# Designing a minibinder against the tail terminator

Tail terminator target: MSTPAEEGYNTRLITGVGQLLDDEGIGVFATTGTYAADAWAVFIGLTPDQPDRAITLMTYPVEDTDLTSMITGLQVRFRGQRDPREVENTSDAVYNLLHMREHYRLNDVPVNLSWRQSGAWMGQDQNQRIERVENFYLRTERESPHLKL

Starting 70-residue minibinder: SRVVELKVSEDVGVEPLPGESFLTRFLANPPVQIRVLAQYGLRFEDVDELGLKRDPETGEYVLRVEFKDR

In silico complex, binder last:
Amino acid sequence: MSTPAEEGYNTRLITGVGQLLDDEGIGVFATTGTYAADAWAVFIGLTPDQPDRAITLMTYPVEDTDLTSMITGLQVRFRGQRDPREVENTSDAVYNLLHMREHYRLNDVPVNLSWRQSGAWMGQDQNQRIERVENFYLRTERESPHLKL
Amino acid sequence: SRVVELKVSEDVGVEPLPGESFLTRFLANPPVQIRVLAQYGLRFEDVDELGLKRDPETGEYVLRVEFKDR
């Protein structure tokens, strides 16, 4: 059996975020389990229709140079039920976890600093579920064979 | 904090997903937001909050950009 290449930088980073949210009790980053009724389920990429309370993670490039020091954008999308306070409280918890946090690791990716960049209310969906996004920038060190220290 | 409003065309390269409005898809798409802001000489890094609405009279989309305090 051949093994695929190691997980790439972006996969390691985003799964590291998912695990951090789980470790801190903000959300549940489960691979196979069921969710408690009031849990915030953590997903990567697309938000499933269920459960109602979801945190969806996505990364995007911000700064790529010839150096190992990079900025990767992290979008955190929150969907709750119709009371906006649960979305606000959950997004505040993520803010407190990530904003101006220094020198930590996400799935062995070093993060020198992370900070909130911007946010937006996205309104509500057809089931009156309220959505908000928060964007964070993560200053990381990325290993790649052609980058300089 | 400073606020500006910009016109946004639906053809800014945002492909809709099934069941998502243009507003939702745009607000969930920082790379497109970065590109649109750059067309107006604005930097995404200066942005604190974004909003998008459709003018019911004209059908045009208006992007509200609220900037961080200096």
């Amino acid at each position: 059996m051949s093994t695929p290449a190691e997980e790439g930088y972006n996969t390691r980073l985003i799964t590291g975020v998912g695990q951090l949210l789980d470790d801190e009790g903000i959300g549940v980053f489960a691979t196979t389990g069921t969710y408690a009724a009031d849990a915030w389920a953590v997903f990567i990429g697309l938000t499933p229709d269920q459960p109602d309370r979801a945190i969806t993670l996505m990364t995007y490039p911000v700064e790529d140079t010839d150096l190992t020091s990079m900025i990767t954008g992290l979008q955190v999308r929150f969907r709750g039920q119709r009371d906006p306070r649960e979305v606000e409280n959950t997004s505040d918890a993520v803010y407190n976890l990530l904003h101006m946090r220094e020198h930590y690791r996400l799935n062995d990716v070093p993060v020198n600093l992370s900070w909130r960049q911007s946010g937006a209310w996205m309104g509500q969906d057809q089931n009156q579920r309220i959505e908000r996004v928060e964007n964070f920038y993560l200053r990381t060190e990325r290993e790649s064979p052609h980058l300089k220290l | 904090s400073r606020v500006v409003e910009l016109k946004v065309s639906e053809d800014v390269g945002v492909e809709p997903l099934p069941g998502e409005s243009f507003l939702t898809r745009f607000l969930a798409n920082p790379p497109v937001q970065i590109r649109v802001l750059a067309q107006y000489g604005l930097r995404f890094e200066d942005v604190d909050e974004l909003g998008l609405k459709r003018d019911p009279e004209t059908g045009e989309y208006v992007l509200r950009v609220e900037f961080k305090d200096r």

The site lay on the target's β-strands. Binder strand 2 paired with the backbone of target G119, while its D48 and E49 faced target arginines R116 and R132. Binder helix 1 rested on target M122, helix 2 met target Y60, and binder loops reached target R77 and Q117.

Structures and outcomes alike are computed: every verdict comes from a predicted interface, with no assay behind it. Each step was made on the best design so far, called the parent sequence, and compared with it. All swaps are in the binder.

## The acidic strand and its surroundings

Step 1 combined P30->F with D48->E, and the design ranked far worse. Binder P30 had sat against target Y60, while D48 had made a salt bridge to target R116 and backbone hydrogen bonds to R116 and G119. The variant could not be placed reliably on the target, leaving its contacts unknown.

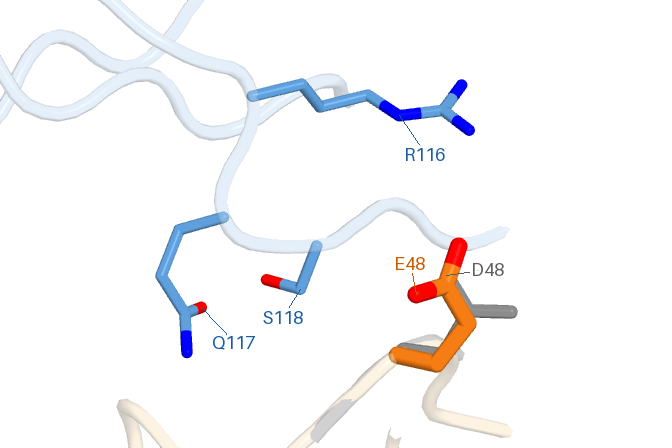
D48->E beside target R116, Q117 and S118, with the old side chain gray, the new one orange and target residues blue. Only one of the repeated predictions is pictured each time, with dashes for its possible hydrogen bonds; the text counts only contacts that most of the models share.

With E20->Y and T24->V in step 2, computed binding fell sharply. Tyrosine removed the charge that had paired with target R77, and valine replaced the threonine hydroxyl with a methyl group beside target M122. No dependable pose emerged, and either swap could have been responsible.

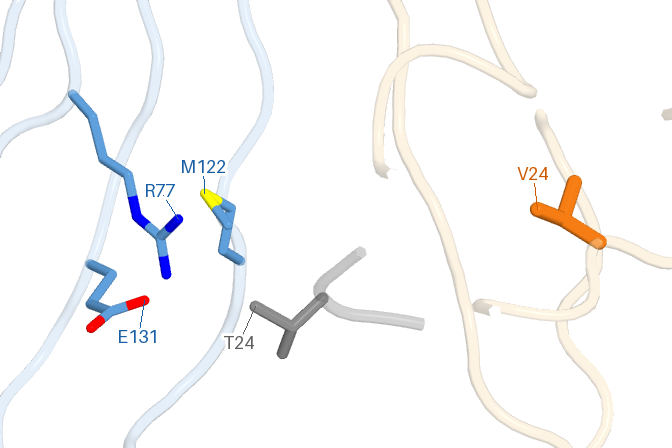
T24->V near target R77, M122 and E131, with the variant laid onto the earlier pose.

Step 3 paired D48->E with K68->E and made the modelled interaction much weaker. Binder K68 had hydrogen-bonded to the backbone of target Q117. Glutamate cannot replace lysine as a donor to a carbonyl, which may have contributed, though the pose was too uncertain to confirm it.

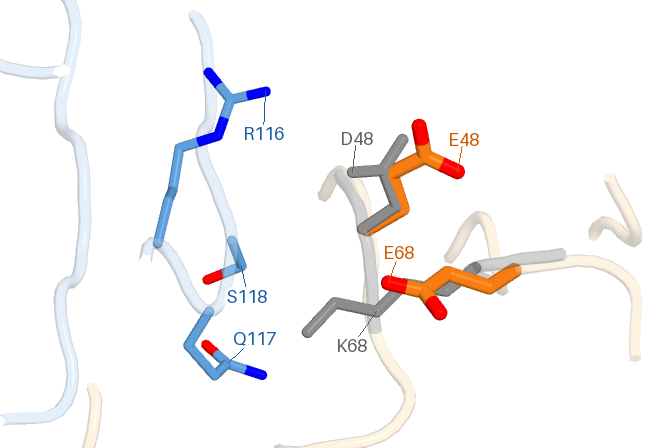
D48->E and K68->E with target R116, Q117 and S118.

Step 4 tested D48->E alone, which ranked worse. The charge was unchanged, yet one extra methylene left the binder without a reliable placement. Aspartate's shorter reach probably suited a position that had to engage target R116 while keeping its backbone paired with target G119.

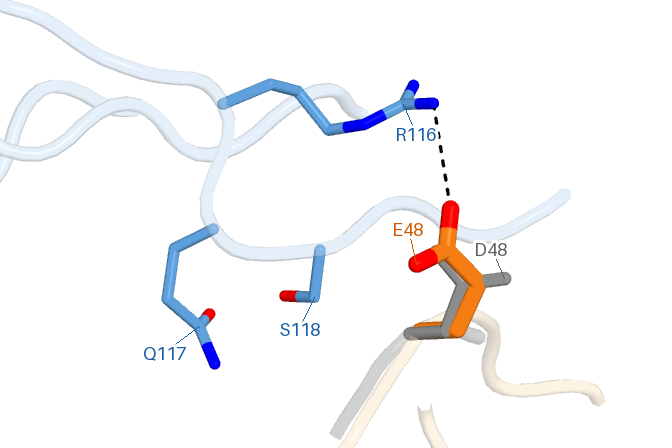
D48->E shown against target R116, Q117 and S118.

In step 5, L27->F and E45->P sent computed binding steeply down. Binder L27 had leaned on target M122, whereas E45 had only grazed target Q117. The ring may have been too bulky, or proline may have strained the loop; with the pose unresolved, both remained possible.

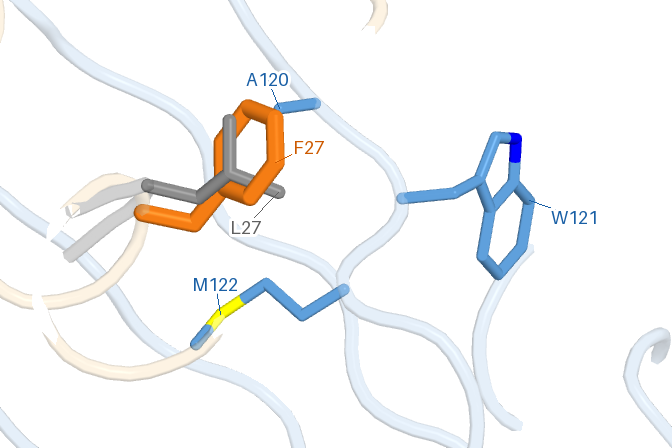
L27->F superimposed on the earlier pose, near target A120, W121 and M122.

P30->A and L50->Q, in step 6, ranked far below the parent sequence. Alanine lacked the ring that had met target Y60. Binder L50 had bonded to target G119 through its backbone, which glutamine could in principle also do, so that contact offered no clear explanation. The variant had no trustworthy pose.

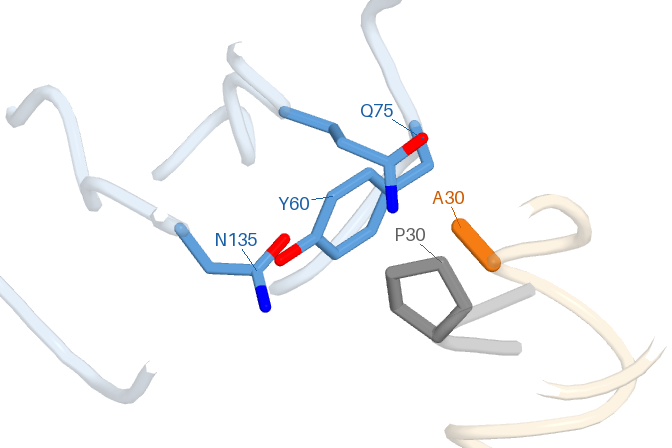
P30->A overlaid on the earlier pose, with target Y60, Q75 and N135.

Step 7 introduced E49->K and L50->S, and the modelled interaction became far weaker. Binder E49 had formed salt bridges with target R116 and R132, so lysine plausibly turned attraction into repulsion. Serine also removed hydrophobic bulk from the pairing strand. Without a settled pose or single swaps, the effects could not be separated.

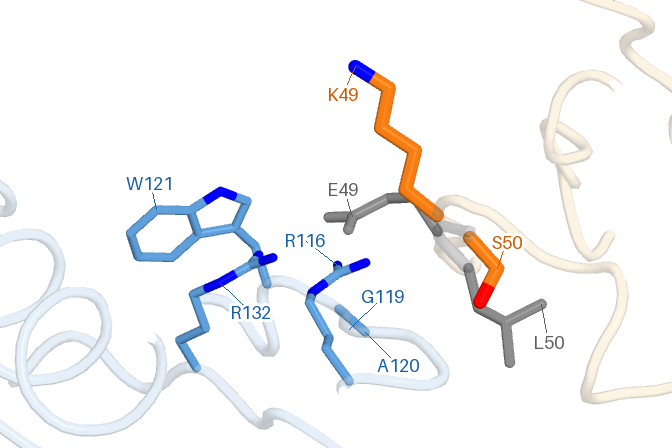
E49->K and L50->S laid onto the earlier pose, with target R116, G119, A120, W121 and R132.

After E20->A and E45->R in step 8, computed binding dropped a long way. Alanine could not keep the salt bridge to target R77, and arginine reversed a charge near target Q117. Both made the binder less negative against an arginine-rich site, a possible reason why no convincing pose appeared.

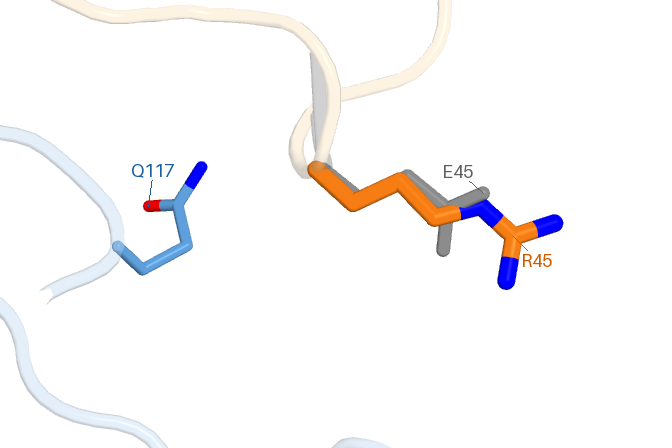
E45->R near target Q117, with the variant placed on the earlier pose.

Step 9 tried P30->D with E45->Q and ranked much worse. Aspartate put a charge where a nonpolar ring had touched target Y60. That seems a likelier problem than altering the faint contact between binder E45 and target Q117, but the placement was uncertain. The starting design remained the parent sequence.

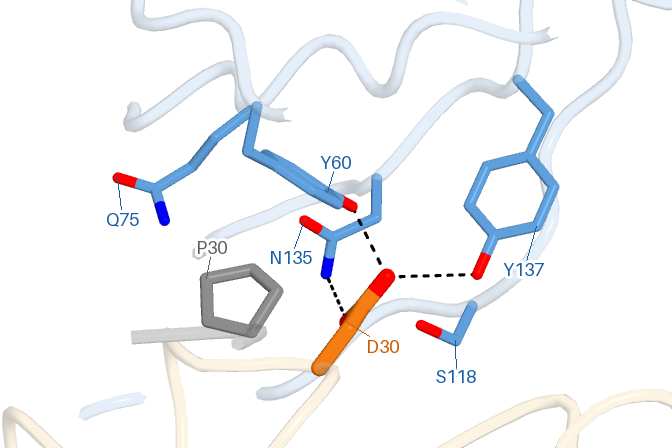
P30->D among target Y60, Q75, S118, N135 and Y137.

## The helices and the region around target Q117

Step 10 brought L17->S and I34->R, and computed binding went up. Binder I34 had made no lasting target contact, but R34 hydrogen-bonded to target Y137. Binder L17 had only brushed target L46, S17 held no steady contact, and binder P31 stopped touching target Y60. Arginine's long reach and hydrogen bond donors are the likelier source of the gain, although it was not tested alone. Both swaps entered the parent sequence.

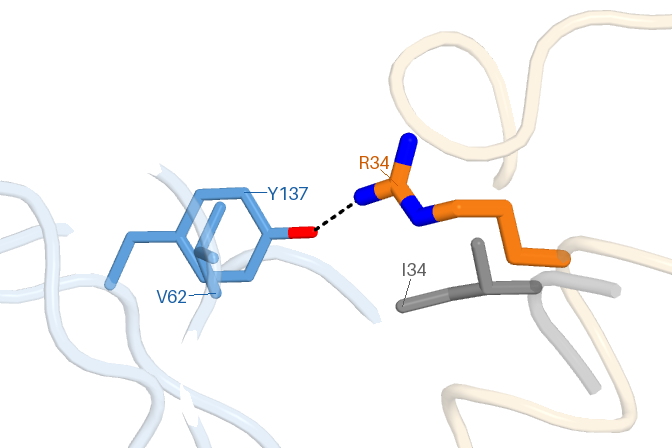
I34->R with target V62 and Y137.

T24->L alone, in step 11, weakened the modelled interaction. Both residues lay against target M122, so the contacts did not explain the loss. A larger hydrophobic side chain found no additional partner here, and a compact one may simply have fitted better.

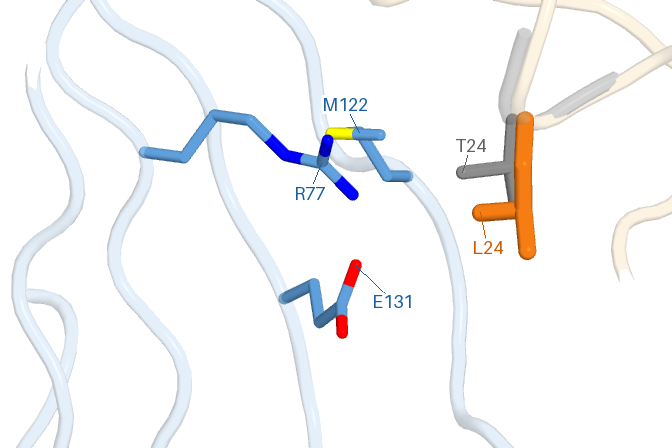
T24->L beside target R77, M122 and E131.

Step 12 made the swap F44->M, which ranked better. Like phenylalanine, methionine nestled against target Q117 and hydrogen-bonded to it through the binder backbone. The unchanged contacts gave no reason for the gain, though a flexible nonpolar chain may have settled more easily than a rigid ring. M44 was carried forward.

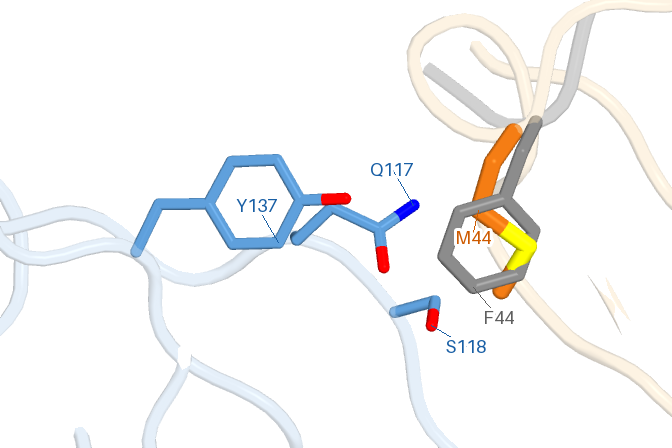
F44->M next to target Q117, S118 and Y137.

With E49->Y in step 13, computed binding stayed about level. The salt bridges to target R116 and R132 gave way to packing along target R116 through G119 and a hydrogen bond to the G119 backbone. The binder also shifted: its T24 gained contacts with target Q75 and V133, its E20 lost target R77, and its L27 left target A120 and M122. Gains and losses apparently cancelled, and the parent sequence kept E49.

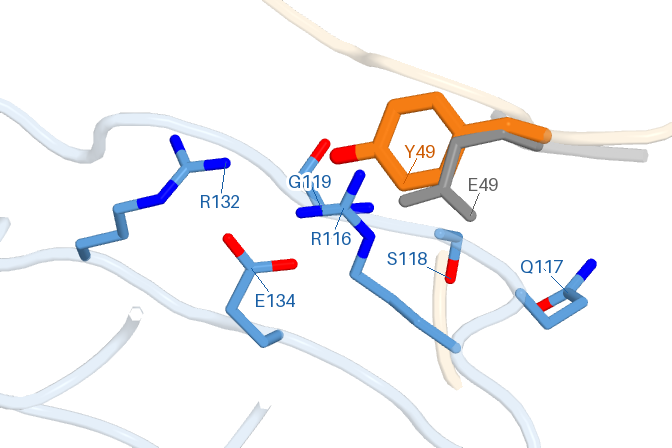
E49->Y with target R116, Q117, S118, G119, R132 and E134, the old binder laid onto the new pose.

Step 14, M44->Q, made the modelled interaction far weaker. Glutamine hydrogen-bonded to target Q117, but methionine's packing and backbone bond were gone, as was the bond from binder R34 to target Y137. New contacts from binder A28 to target M122 and binder P30 to target N135 did not compensate. Since glutamine and methionine are similar in length, nonpolar character probably mattered, which also fits phenylalanine having been tolerated.

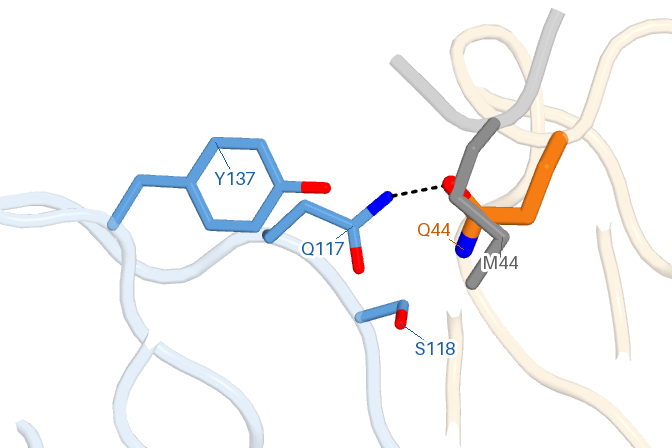
M44->Q alongside target Q117, S118 and Y137.

## Helix 1 and strand 2

In step 15, L27->N with A28->L ranked far worse. Binder L27 had covered target A120 and M122, while A28 had touched target R77 and made a backbone hydrogen bond to target Q75. Asparagine probably suited the nonpolar patch poorly, and leucine may have crowded the helix face, but there was no reliable pose to inspect.

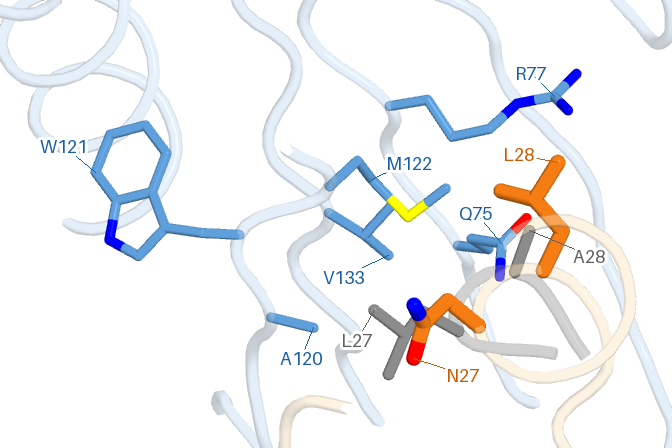
L27->N and A28->L with target Q75, R77, A120, W121, M122 and V133.

Step 16 combined A28->Y and L50->I, and computed binding went down. Binder Y28 kept the backbone bond to target Q75, spread over target R77, M122, E131 and V133, and hydrogen-bonded to E131. Binder I50 still paired with target G119, and P31 regained target Y60. However, binder E20 lost its salt bridge to target R77, and L27 slipped off target A120. The ring may have displaced contacts more useful than those it added, though isoleucine could share the blame.

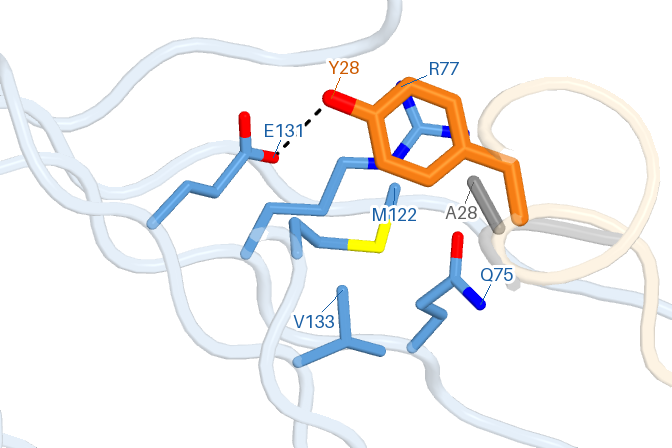
A28->Y among target Q75, R77, M122, E131 and V133.

L23->I and L52->M came in step 17, and the modelled interaction got stronger. Binder L23 had only skimmed target M122, and I23 made no steady target contact; neither did leucine or methionine at position 52. A backbone hydrogen bond from binder V47 to target Q117 even disappeared. The contacts did not account for this gain, which might reflect packing within the binder. Both swaps joined the parent sequence.

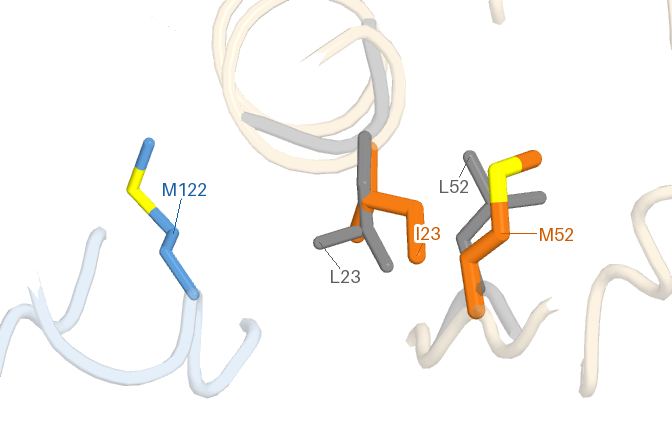
L23->I and L52->M, drawn with target M122.

Step 18 paired E45->S with D48->Q and ranked much worse. Binder position 45 stayed marginal, just reaching target Q117. Binder Q48 retained the backbone pairing with target G119 but lost the salt bridge and hydrogen bond to target R116. Binder E49 also let go of R116, and R34 lost target Y137. Together with the lone glutamate swap, this suggests that position 48 needed both a negative charge and a short side chain, though S45 may have contributed.

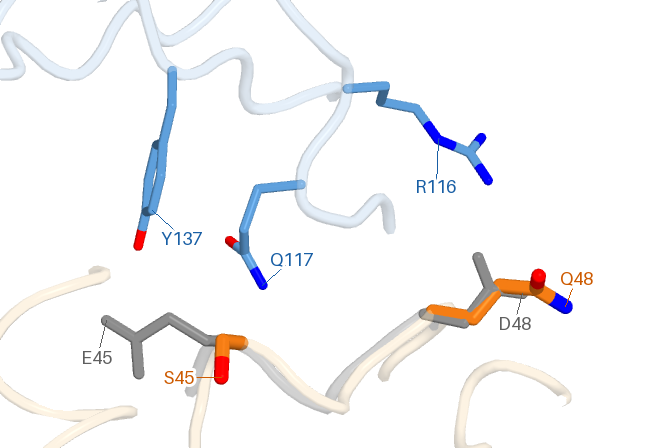
D48->Q and E45->S near target R116, Q117 and Y137.

With L27->R and L50->F in step 19, computed binding fell heavily. Arginine brought a charge to the position that had covered nonpolar target A120 and M122, and phenylalanine added bulk where the binder strand had paired with target G119. Either could have disrupted the fit, and the pose was left in doubt.

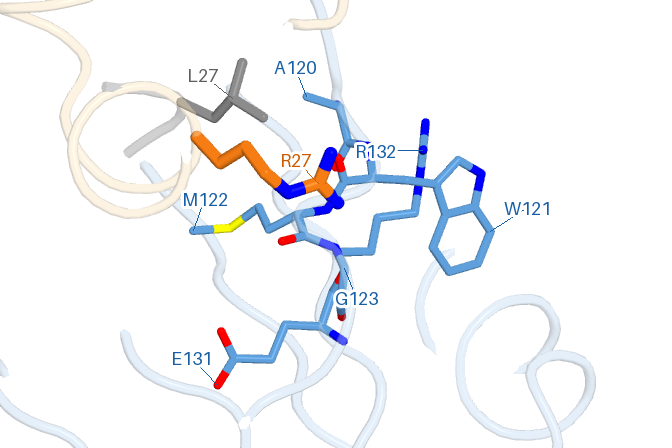
L27->R overlaid on the earlier pose, with target A120, W121, M122, G123, E131 and R132.

## The whole interface

The best design was the one from step 17: SRVVELKVSEDVGVEPSPGESFITRFLANPPVQRRVLAQYGLRMEDVDELGMKRDPETGEYVLRVEFKDR

It carried L17->S, L23->I, I34->R, F44->M and L52->M, ranked far better than the start, and had a confidently predicted interface. Of these swaps, only F44->M changed a main contact residue of the starting design.

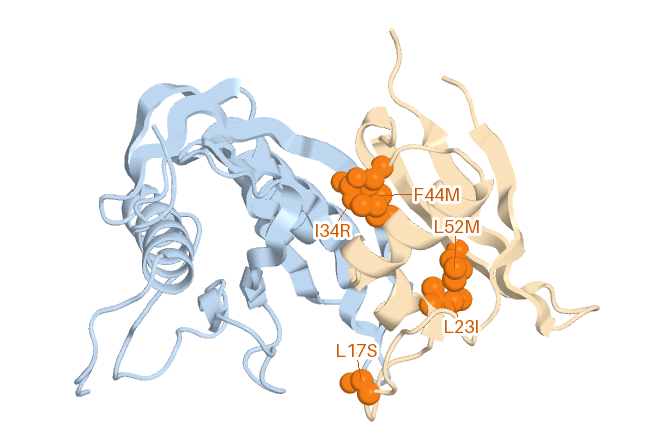
The final complex, with the target pale blue, the binder pale orange and side chains that differ from the start as orange spheres.

The predictions favor a binder strand that pairs with target G119 through the backbone at positions 48 and 50, with acidic side chains facing target R116 and R132. Aspartate at binder position 48 has the clearest support, since even glutamate ranked worse. Position 49 appears more forgiving, accepting tyrosine in a shifted pose. Leucine remains the safest choice at 50, although its replacements were only tested alongside other swaps.

Around that strand, the predictions favor a flexible nonpolar residue at binder position 44 against target Q117, and compact T24 with aliphatic L27 over the target M122 patch. Evidence from paired swaps also supports binder R34 reaching target Y137, E20 opposite target R77, P30 on target Y60, K68 at the target Q117 backbone, and a small residue at 28.

The changes to avoid, by these predictions, are lengthening or neutralizing binder D48, putting polar residues at 27, 30 or 44, adding bulk to the contact face of helix 1, and placing positive charge opposite the target's arginines. Extra contacts did not guarantee stronger computed binding, and positions with little direct target contact were worth exploring.